Editing a nanobody against Mucilaginibacter gamma-glutamylcyclotransferase

Target, gamma-glutamylcyclotransferase from Mucilaginibacter: MEITNRFLFVYGTLLQPGNEFADYLNKHCKFINKGKVNGRLYDIGEYPGAVINNAEALFIHGGIFMMDEPEVILNIIDDYEGIGEAYDHPQEYTRELVNILTVNGAENCWMYLYNLPVSTYRQIISGDYMLYLNNAAK

Starting nanobody and first template, numbered sequentially along the chain: QVQLVESGGGLVQAGGSLRLSCAASGISSAPKSMAWYRQDPGKQRALVARILPRGGTKYDDSVKGRFTISRDNAKNTVHLQMNSLKPEDTAVYYCNARLAGMIEGYWGQGTQVTVSS

A model of the two together, with the target as the first chain:
Amino acid sequence: MEITNRFLFVYGTLLQPGNEFADYLNKHCKFINKGKVNGRLYDIGEYPGAVINNAEALFIHGGIFMMDEPEVILNIIDDYEGIGEAYDHPQEYTRELVNILTVNGAENCWMYLYNLPVSTYRQIISGDYMLYLNNAAK
Amino acid sequence: QVQLVESGGGLVQAGGSLRLSCAASGISSAPKSMAWYRQDPGKQRALVARILPRGGTKYDDSVKGRFTISRDNAKNTVHLQMNSLKPEDTAVYYCNARLAGMIEGYWGQGTQVTVSS
């Protein structure tokens, strides 16, 4: 049995209340804390993409969840995001361990990072996808 | 209401080709993924091919090099070009579409593909 990090940082559509994935996360994960990481967030079309950068002044905001069965949960999310040996490269996302800042210090979390060029996409300056969706509904 | 309608199945000789098509209606945005699954009697549906919005693809090993999945995002359609068909490709083929935030997604009613030797 391999030891897998249990923390997941979510910043996108998986946070939306009332969708199937949000229900799944609520059933199989425990919300731990809000978190942020230096980087830029982009509107890819129907979903966001995050590009982290330690030198960036802007933050990407999200939530940290503790997974009950990380290998199972990560396999499901990987498939949803198109990550795995069977998918053609370059893949749209990668999954990396990232140091996430919280009010209680830093926590290493799995995070899905955008892996294709972003120059043609709109930047979400706030770094907060839920806020962005709320403003777009106006 | 969301509907997925498959077409293009049928009977074909071994070595032949078929092109399956699936049109999604009742959706306002391009799906996060579209896919073809197959179902053998008494078994769960198994992935044959999946295609992502930016063109990334995944194939079951048994169909690589013979089948090609493609999508037309403007029409919300997905196609499966099935070449060099074998009798073991015989199955009911289902179209699947997942919108953002969906795990299971929507399914079509299936189309039969039968490959005779």
């Amino acid at each position: 049995m391999e030891i897998t990090n249990r923390f997941l940082f979510v910043y996108g559509t998986l946070l939306q209340p009332g969708n199937e994935f949000a229900d799944y996360l609520n059933k199989h994960c425990k919300f731990i804390n809000k978190g942020k990481v230096n980087g830029r967030l982009y509107d890819i079309g129907e979903y966001p993409g995050a590009v982290i950068n330690n030198a960036e002044a802007l933050f990407i905001h999200g939530g940290i969840f503790m997974m009950d069965e990380p290998e199972v949960i990560l396999n499901i999310i990987d498939d949803y995001e198109g990550i795995g040996e069977a998918y053609d490269h370059p893949q749209e996302y990668t999954r990396e361990l990232v140091n996430i800042l919280t009010v209680n210090g830093a926590e290493n979390c799995w995070m899905y990072l955008y892996n294709l060029p972003v120059s043609t996409y709109r930047q979400i300056i706030s770094g907060d996808y839920m806020l962005y969706l709320n403003n777009a509904a106006k | 209401q969301v509907q997925l309608v498959e077409s293009g199945g049928g009977l074909v000789q071994a070595g032949g080709s078929l092109r399956l098509s699936c049109a999604a209606s009742g959706i306002s945005s391009a799906p996060k993924s579209m896919a073809w699954y197959r179902q053998d009697p008494g078994k769960q549906r198994a992935l044959v091919a999946r295609i992502l919005p930016r063109g990334g693809t995944k194939y079951d090993d048994s169909v690589k090099g013979r089948f090609t999945i493609s999508r037309d995002n403007a029409k919300n359609t997905v196609h499966l070009q099935m070449n060099s068909l074998k009798p073991e490709d015989t199955a009911v083929y289902y179209c699947n579409a997942r919108l953002a935030g969906m795990i299971e997604g929507y399914w079509g009613q299936g189309t039969q593909v039968t490959v005779s030797s």

None of these binders was made or tested, and all structures and binding effects are computed predictions.

1. Arg54 to Tyr in CDR2, with Arg98 to His in CDR3, sent predicted binding sharply down. Arg54 had hydrogen-bonded to the target's Ile44 backbone and Tyr121 while resting against Glu92 and Leu116; Arg98 had only grazed target Asp79. Neither ring reproduces arginine's reach or charge, but the variant could not be placed reliably, leaving the cause open.

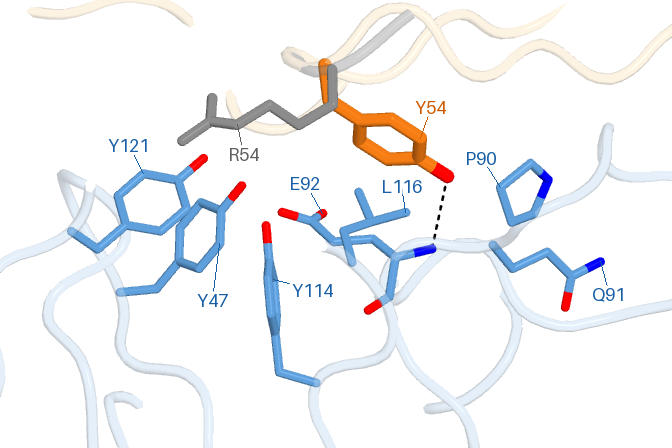
Arg54 (gray) to Tyr (orange), with target residues including Tyr47, Glu92, Leu116 and Tyr121 in blue. Each close-up shows one of several predicted models, with close polar atoms joined by dashes; a bond that most other predictions lack is treated as absent in the text.

2. With Arg54 to Lys and Arg98 to Glu in place, predicted binding fell. No dependable pose emerged. Lysine keeps the charge but lacks arginine's broad hydrogen-bonding tip, and glutamate may have been repelled by the target's Asp79.

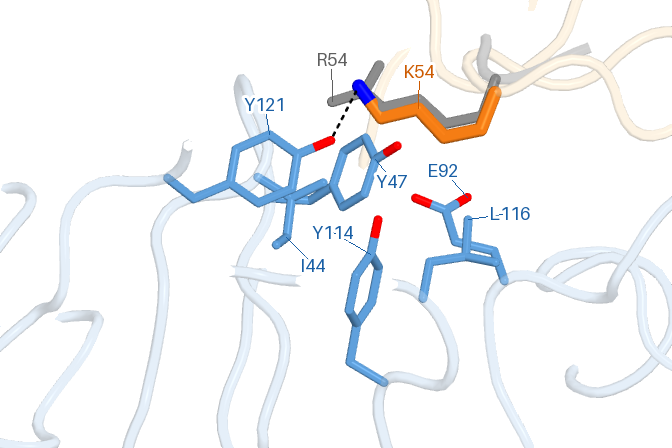
Arg54 to Lys, near target Ile44, Glu92 and Tyr121.

3. Arg54 to Phe with Ile103 to Val probably impaired binding, according to the prediction. Phenylalanine cannot make side-chain hydrogen bonds, and valine shortened a CDR3 residue that had lain against the target's helical Glu20, Phe21 and Tyr24. Either loss could have mattered, but the new contacts were uncertain.

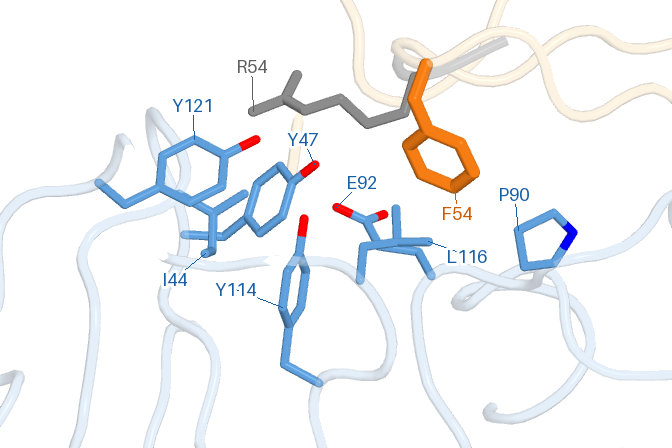
Arg54 to Phe, near target Ile44, Tyr47 and Tyr121.

4. With Ala30 to Gly in CDR1 and Arg98 to Pro engineered in, the target was predicted to find the nanobody a much looser partner. The old residues had merely brushed target Glu46 and Asp79, respectively. Glycine frees a backbone and proline restricts it, so altered loop shapes were plausible, though there was no trustworthy pose to check.

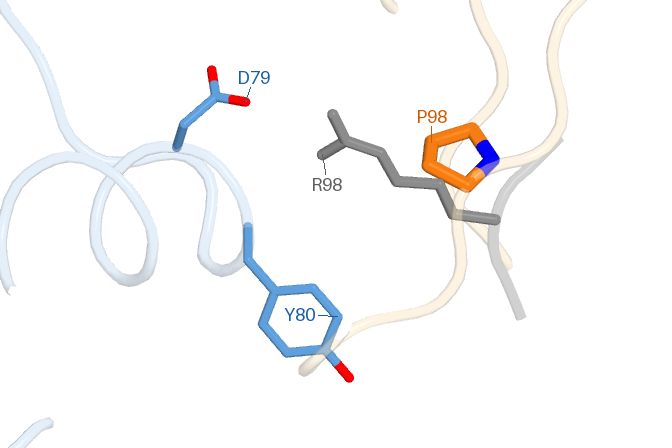
Arg98 to Pro, laid onto the template's pose beside target Asp79 and Tyr80.

5. When Arg50 to Ala in CDR2 and Met102 to His in CDR3 were applied, computed binding went down. Arg50 had formed a salt bridge with the target's Asp79, whereas Met102 had only skimmed Glu20, Phe21 and Tyr80. Losing the bridge seemed the likelier cause, although the variant's placement was unresolved.

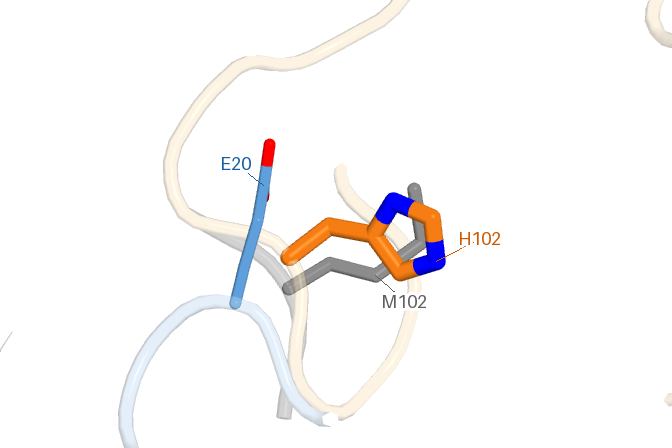
Met102 to His, beside target Glu20.

6. Owing to Lys32 to Thr in CDR1 and Arg98 to Glu, the modelled complex weakened greatly. Lys32 had lain against the target's Tyr47 and Tyr80 and formed a salt bridge with Glu81. No clear pose resulted, but removing positive charges and adding a negative one probably suited this acidic surface poorly.

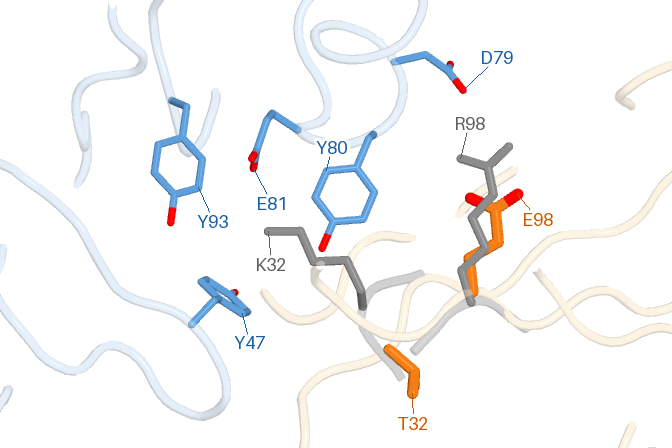
Lys32 to Thr and Arg98 to Glu, laid onto the template's pose near target Asp79, Tyr80 and Glu81.

7. What happened with Ser29 to Ile and Lys32 to Leu, both in CDR1, was that predicted binding dropped steeply. Ser29 had rested on the target's Glu46. Leucine can mimic lysine's hydrocarbon stem but cannot pair with target Glu81, again suggesting that the charge mattered, although the new geometry was uncertain.

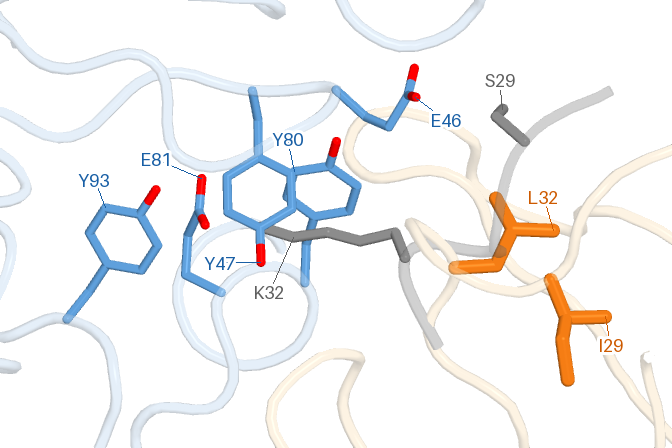
Ser29 to Ile and Lys32 to Leu, laid onto the template's pose near target Glu46, Tyr47 and Glu81.

8. With Thr57 to Tyr in CDR2 and Ile103 to Met in place, predicted binding rose. Tyr57 kept the backbone pairing with the target's Asp88 and added packing against it. Flexible Met103 met the same target residues as isoleucine, perhaps fitting them more closely, and Arg54 gained a hydrogen bond to target Tyr47. This variant became the template.

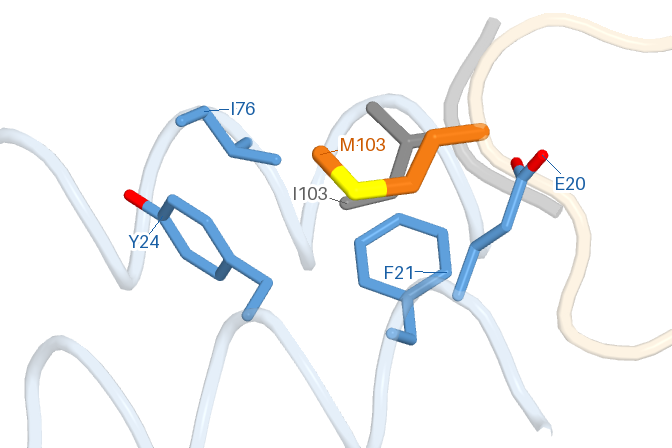
Ile103 to Met, near target Glu20, Phe21, Tyr24 and Ile76.

9. Arg54 to Ala with Tyr57 back to Thr probably made little difference to modelled binding. Alanine gave up the hydrogen bonds to the target's Ile44, Tyr47 and Tyr121, while Thr57 still paired with Asp88. Arg54 thus looked dispensable despite its contacts, though the edits could have offset each other. The template was kept.

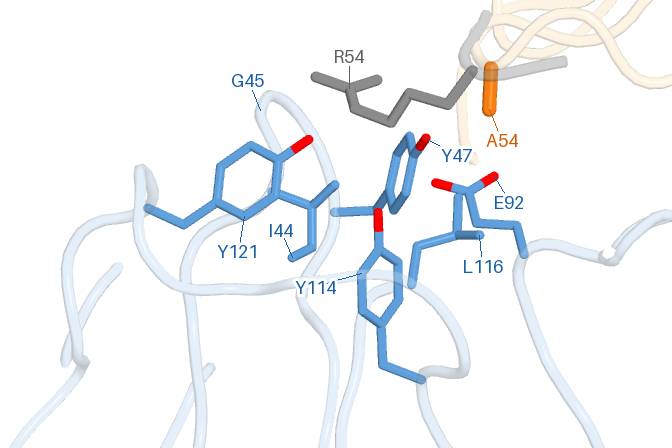
Arg54 to Ala, near target Ile44, Tyr47, Leu116 and Tyr121.

10. Given Arg50 to Leu and Arg54 to Ile, the nanobody was expected to be a looser partner. Leu50 leaned on the target's Tyr87 but lost the hydrogen bond to it and the salt bridge with Asp79. Ile54 made only glancing contacts. Since removing Arg54 had just been tolerated, position 50 was the stronger suspect.

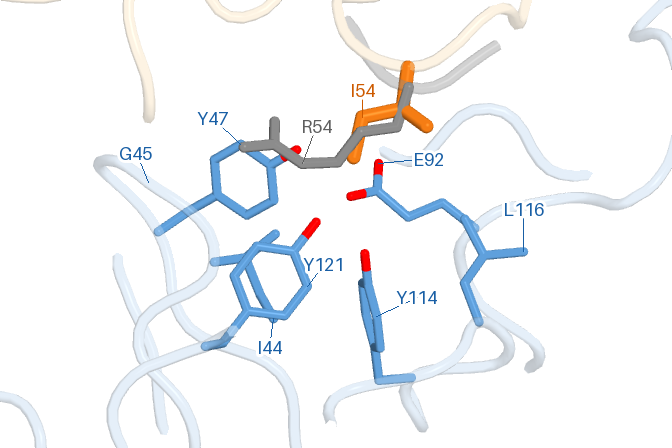
Arg54 to Ile, near target Ile44, Tyr47, Glu92 and Tyr121.

11. When Gly56 to Pro in CDR2 and Arg98 to Lys were applied, predicted binding stayed about flat. Proline brushed more of the target's loop from Tyr87 to Glu92 without gripping it, and Lys98 lost arginine's faint contacts with target Asp79 and Tyr80. Keeping the positive charge may have helped. Neither edit was carried forward.

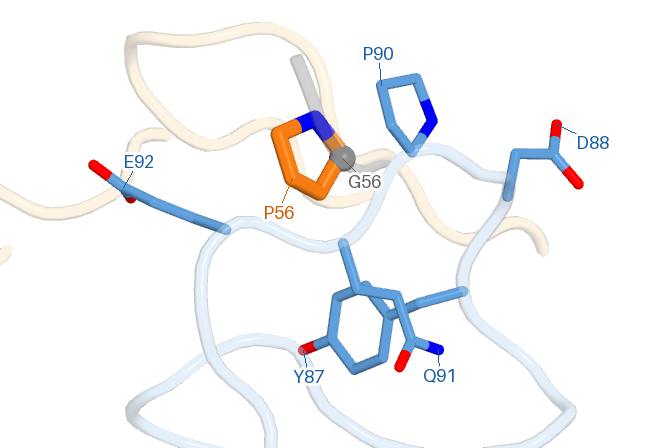
Gly56 to Pro, beside target Tyr87, Asp88, Pro90 and Glu92.

12. Owing to Arg50 to Thr and Gly56 to Lys, the modelled complex weakened. Lys56 gained a salt bridge with the target's Asp88 and a hydrogen bond to the Pro90 backbone. However, Thr50 could not bridge to target Asp79, and Arg54 lost its bond to target Tyr47. The losses apparently outweighed the gains.

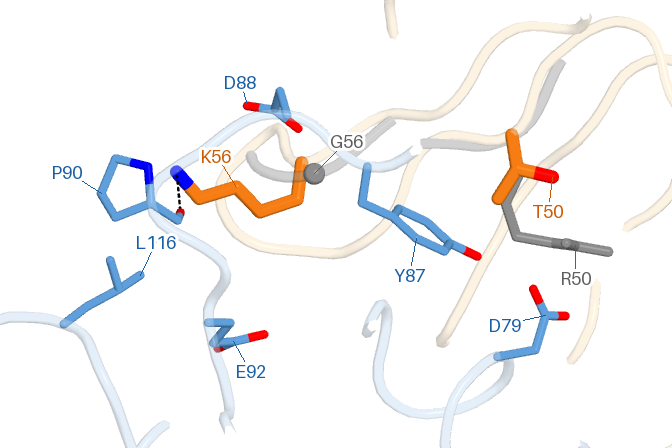
Arg50 to Thr and Gly56 to Lys, near target Asp79, Tyr87, Asp88 and Pro90.

13. Gly56 to Lys with Met102 to Arg sent predicted binding far down. Lys56 again reached the target's Pro90, and Arg102 formed a salt bridge with Glu20. Elsewhere, binder Lys58 lost its bridge to target Asp79, and binder Gly101 its backbone bond to target Phe21. The new contacts may have pulled the loops away from more valuable ones.

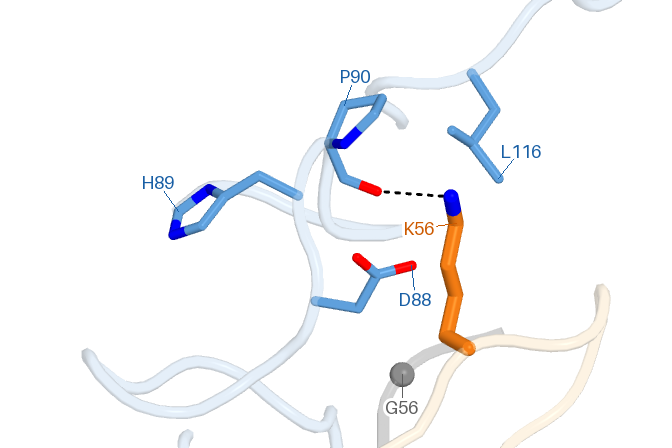
Gly56 to Lys, near target Asp88, His89, Pro90 and Leu116.

14. With Lys58 to Leu in CDR2 and Ala100 to Arg in CDR3 in place, predicted binding fell sharply. Leucine could not keep Lys58's bridge to the target's Asp79, and a long, charged arginine may have fitted poorly where alanine had grazed target Thr13 and Tyr80. Without a reliable pose, both explanations remained tentative.

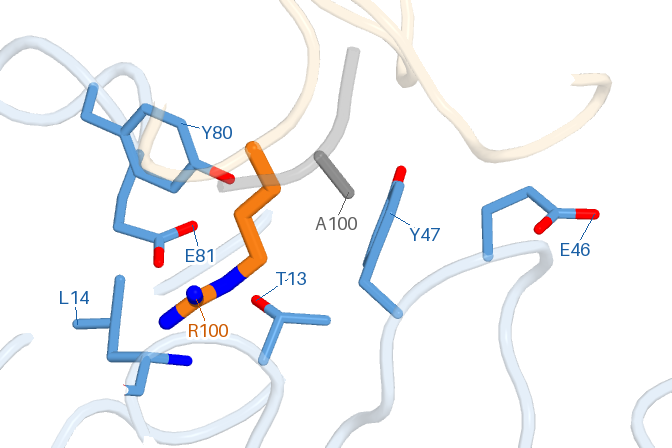
Ala100 to Arg, laid onto the template's pose near target Thr13, Glu46, Tyr47 and Tyr80.

15. Pro53 to Val with Gly56 to Asn, both in CDR2, probably improved binding, by the prediction. Valine settled against the target's Tyr47, which proline had scarcely reached. Asparagine, whose amide both donates and accepts hydrogen bonds, bonded to target Asp88 and to the backbone of Asp88 and Pro90. Either edit could have contributed, and both entered the template.

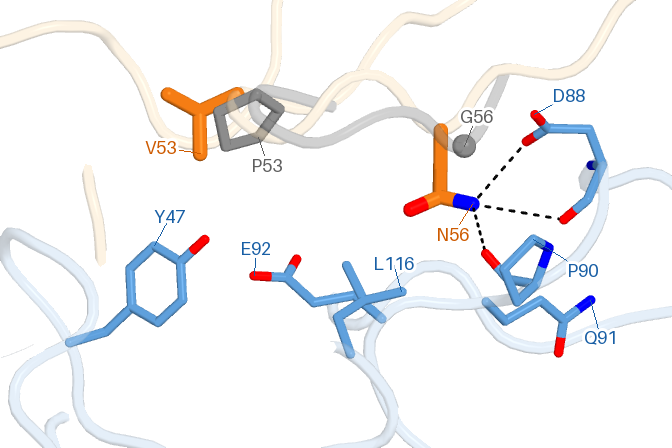
Pro53 to Val and Gly56 to Asn, near target Tyr47, Asp88 and Pro90.

16. With Arg54 to Gly and Ala100 to Phe engineered in, the target was predicted to find the nanobody a tighter partner. Phe100 pressed against the target's Thr13 and Tyr47, plausibly filling space that alanine had left empty. Gly54 surrendered arginine's hydrogen bonds, but Asn56 gained one to the target's Glu92 backbone, perhaps because the loop sat closer. Ser29 lost its packing against target Glu46. This variant became the template.

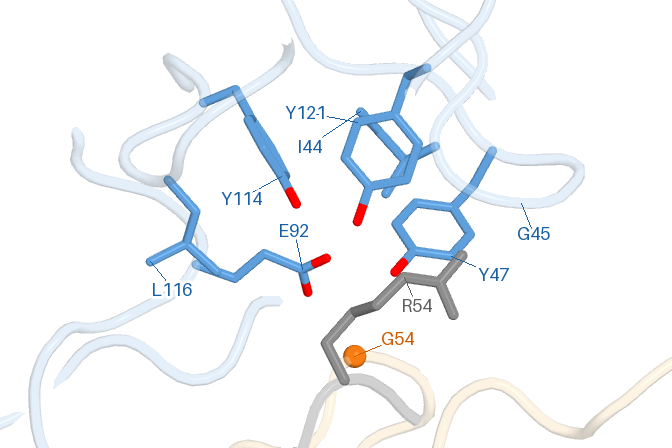
Arg54 to Gly, near target Ile44, Tyr47, Glu92 and Tyr121.

17. When Met102 to Glu and Met103 to Leu were applied, computed binding went down. Both positions kept the same target neighbours, so their contacts did not explain the result. Repulsion between Glu102 and the target's Glu20 was one possibility; Asn56 also lost its bond to the backbone of target Asp88.

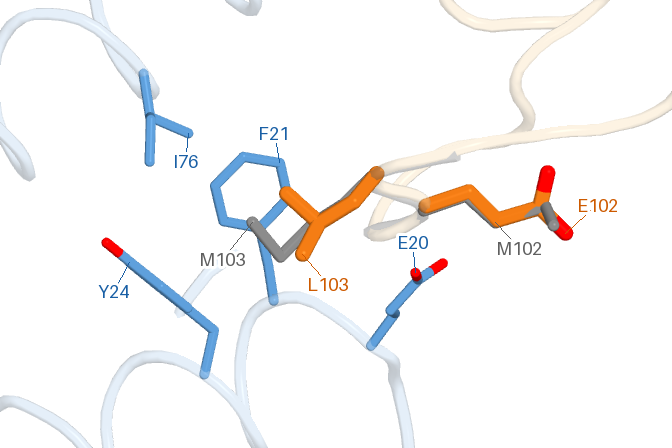
Met102 to Glu and Met103 to Leu, near target Glu20, Phe21 and Tyr24.

18. Owing to Lys32 to Trp and Gly55 to Arg, the modelled complex weakened greatly. Tryptophan could not supply the salt bridge to the target's Glu81, and arginine added bulk in CDR2 where glycine had only skimmed target Asp88. Lost charge pairing or crowding may have been responsible, but no credible pose emerged.

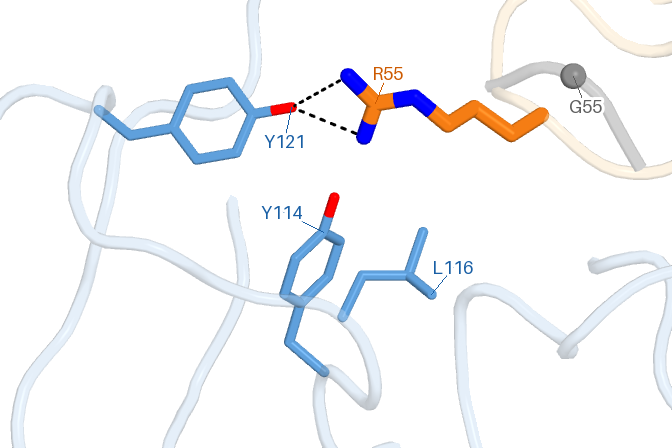
Gly55 to Arg, near target Tyr114, Leu116 and Tyr121.

The best design was variant 16, predicted to bind far better than the start, with moderate confidence in its modelled interface. It carried Pro53 to Val, Arg54 to Gly, Gly56 to Asn, Thr57 to Tyr, Ala100 to Phe and Ile103 to Met.

Final sequence: QVQLVESGGGLVQAGGSLRLSCAASGISSAPKSMAWYRQDPGKQRALVARILVGGNYKYDDSVKGRFTISRDNAKNTVHLQMNSLKPEDTAVYYCNARLFGMMEGYWGQGTQVTVSS

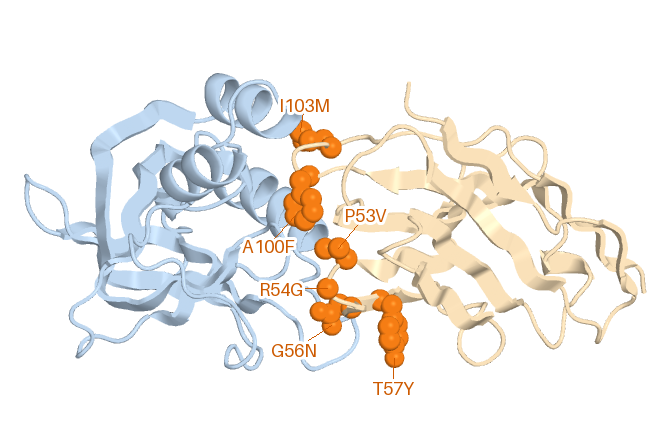
The whole final complex, with the target pale blue, the binder pale orange and side chains that differ from the start as orange spheres.

The predictions favored a binder that met the target's acidic helix with long, positive side chains: Lys32 for target Glu81, and Arg50 and Lys58 for target Asp79. Every variant replacing one of these fared worse, although each carried a second edit. Arg98 also bridged to Asp79 in the final design, and lysine was its only replacement seen in a variant that held level.

Around those charges, the predictions favored hydrogen bonds and nonpolar packing. Binder Asn56 and the backbone of Tyr57 held the target loop around Asp88, while Val53 and Phe100 covered target Tyr47. The backbones of binder Gly101, Met103 and Glu104 anchored CDR3 at target Glu20, with the flexible methionine lying against target Phe21 and Tyr24. Position 54 could be small. Because the edits came in pairs, these preferences are inferences.

The predictions argued against removing the salt bridges to the acidic helix and, less certainly, against bulky replacements at binder positions 54 and 55, lysine at 56, arginine at 100 and either charge at 102. A new salt bridge did not rescue variants that lost an established one.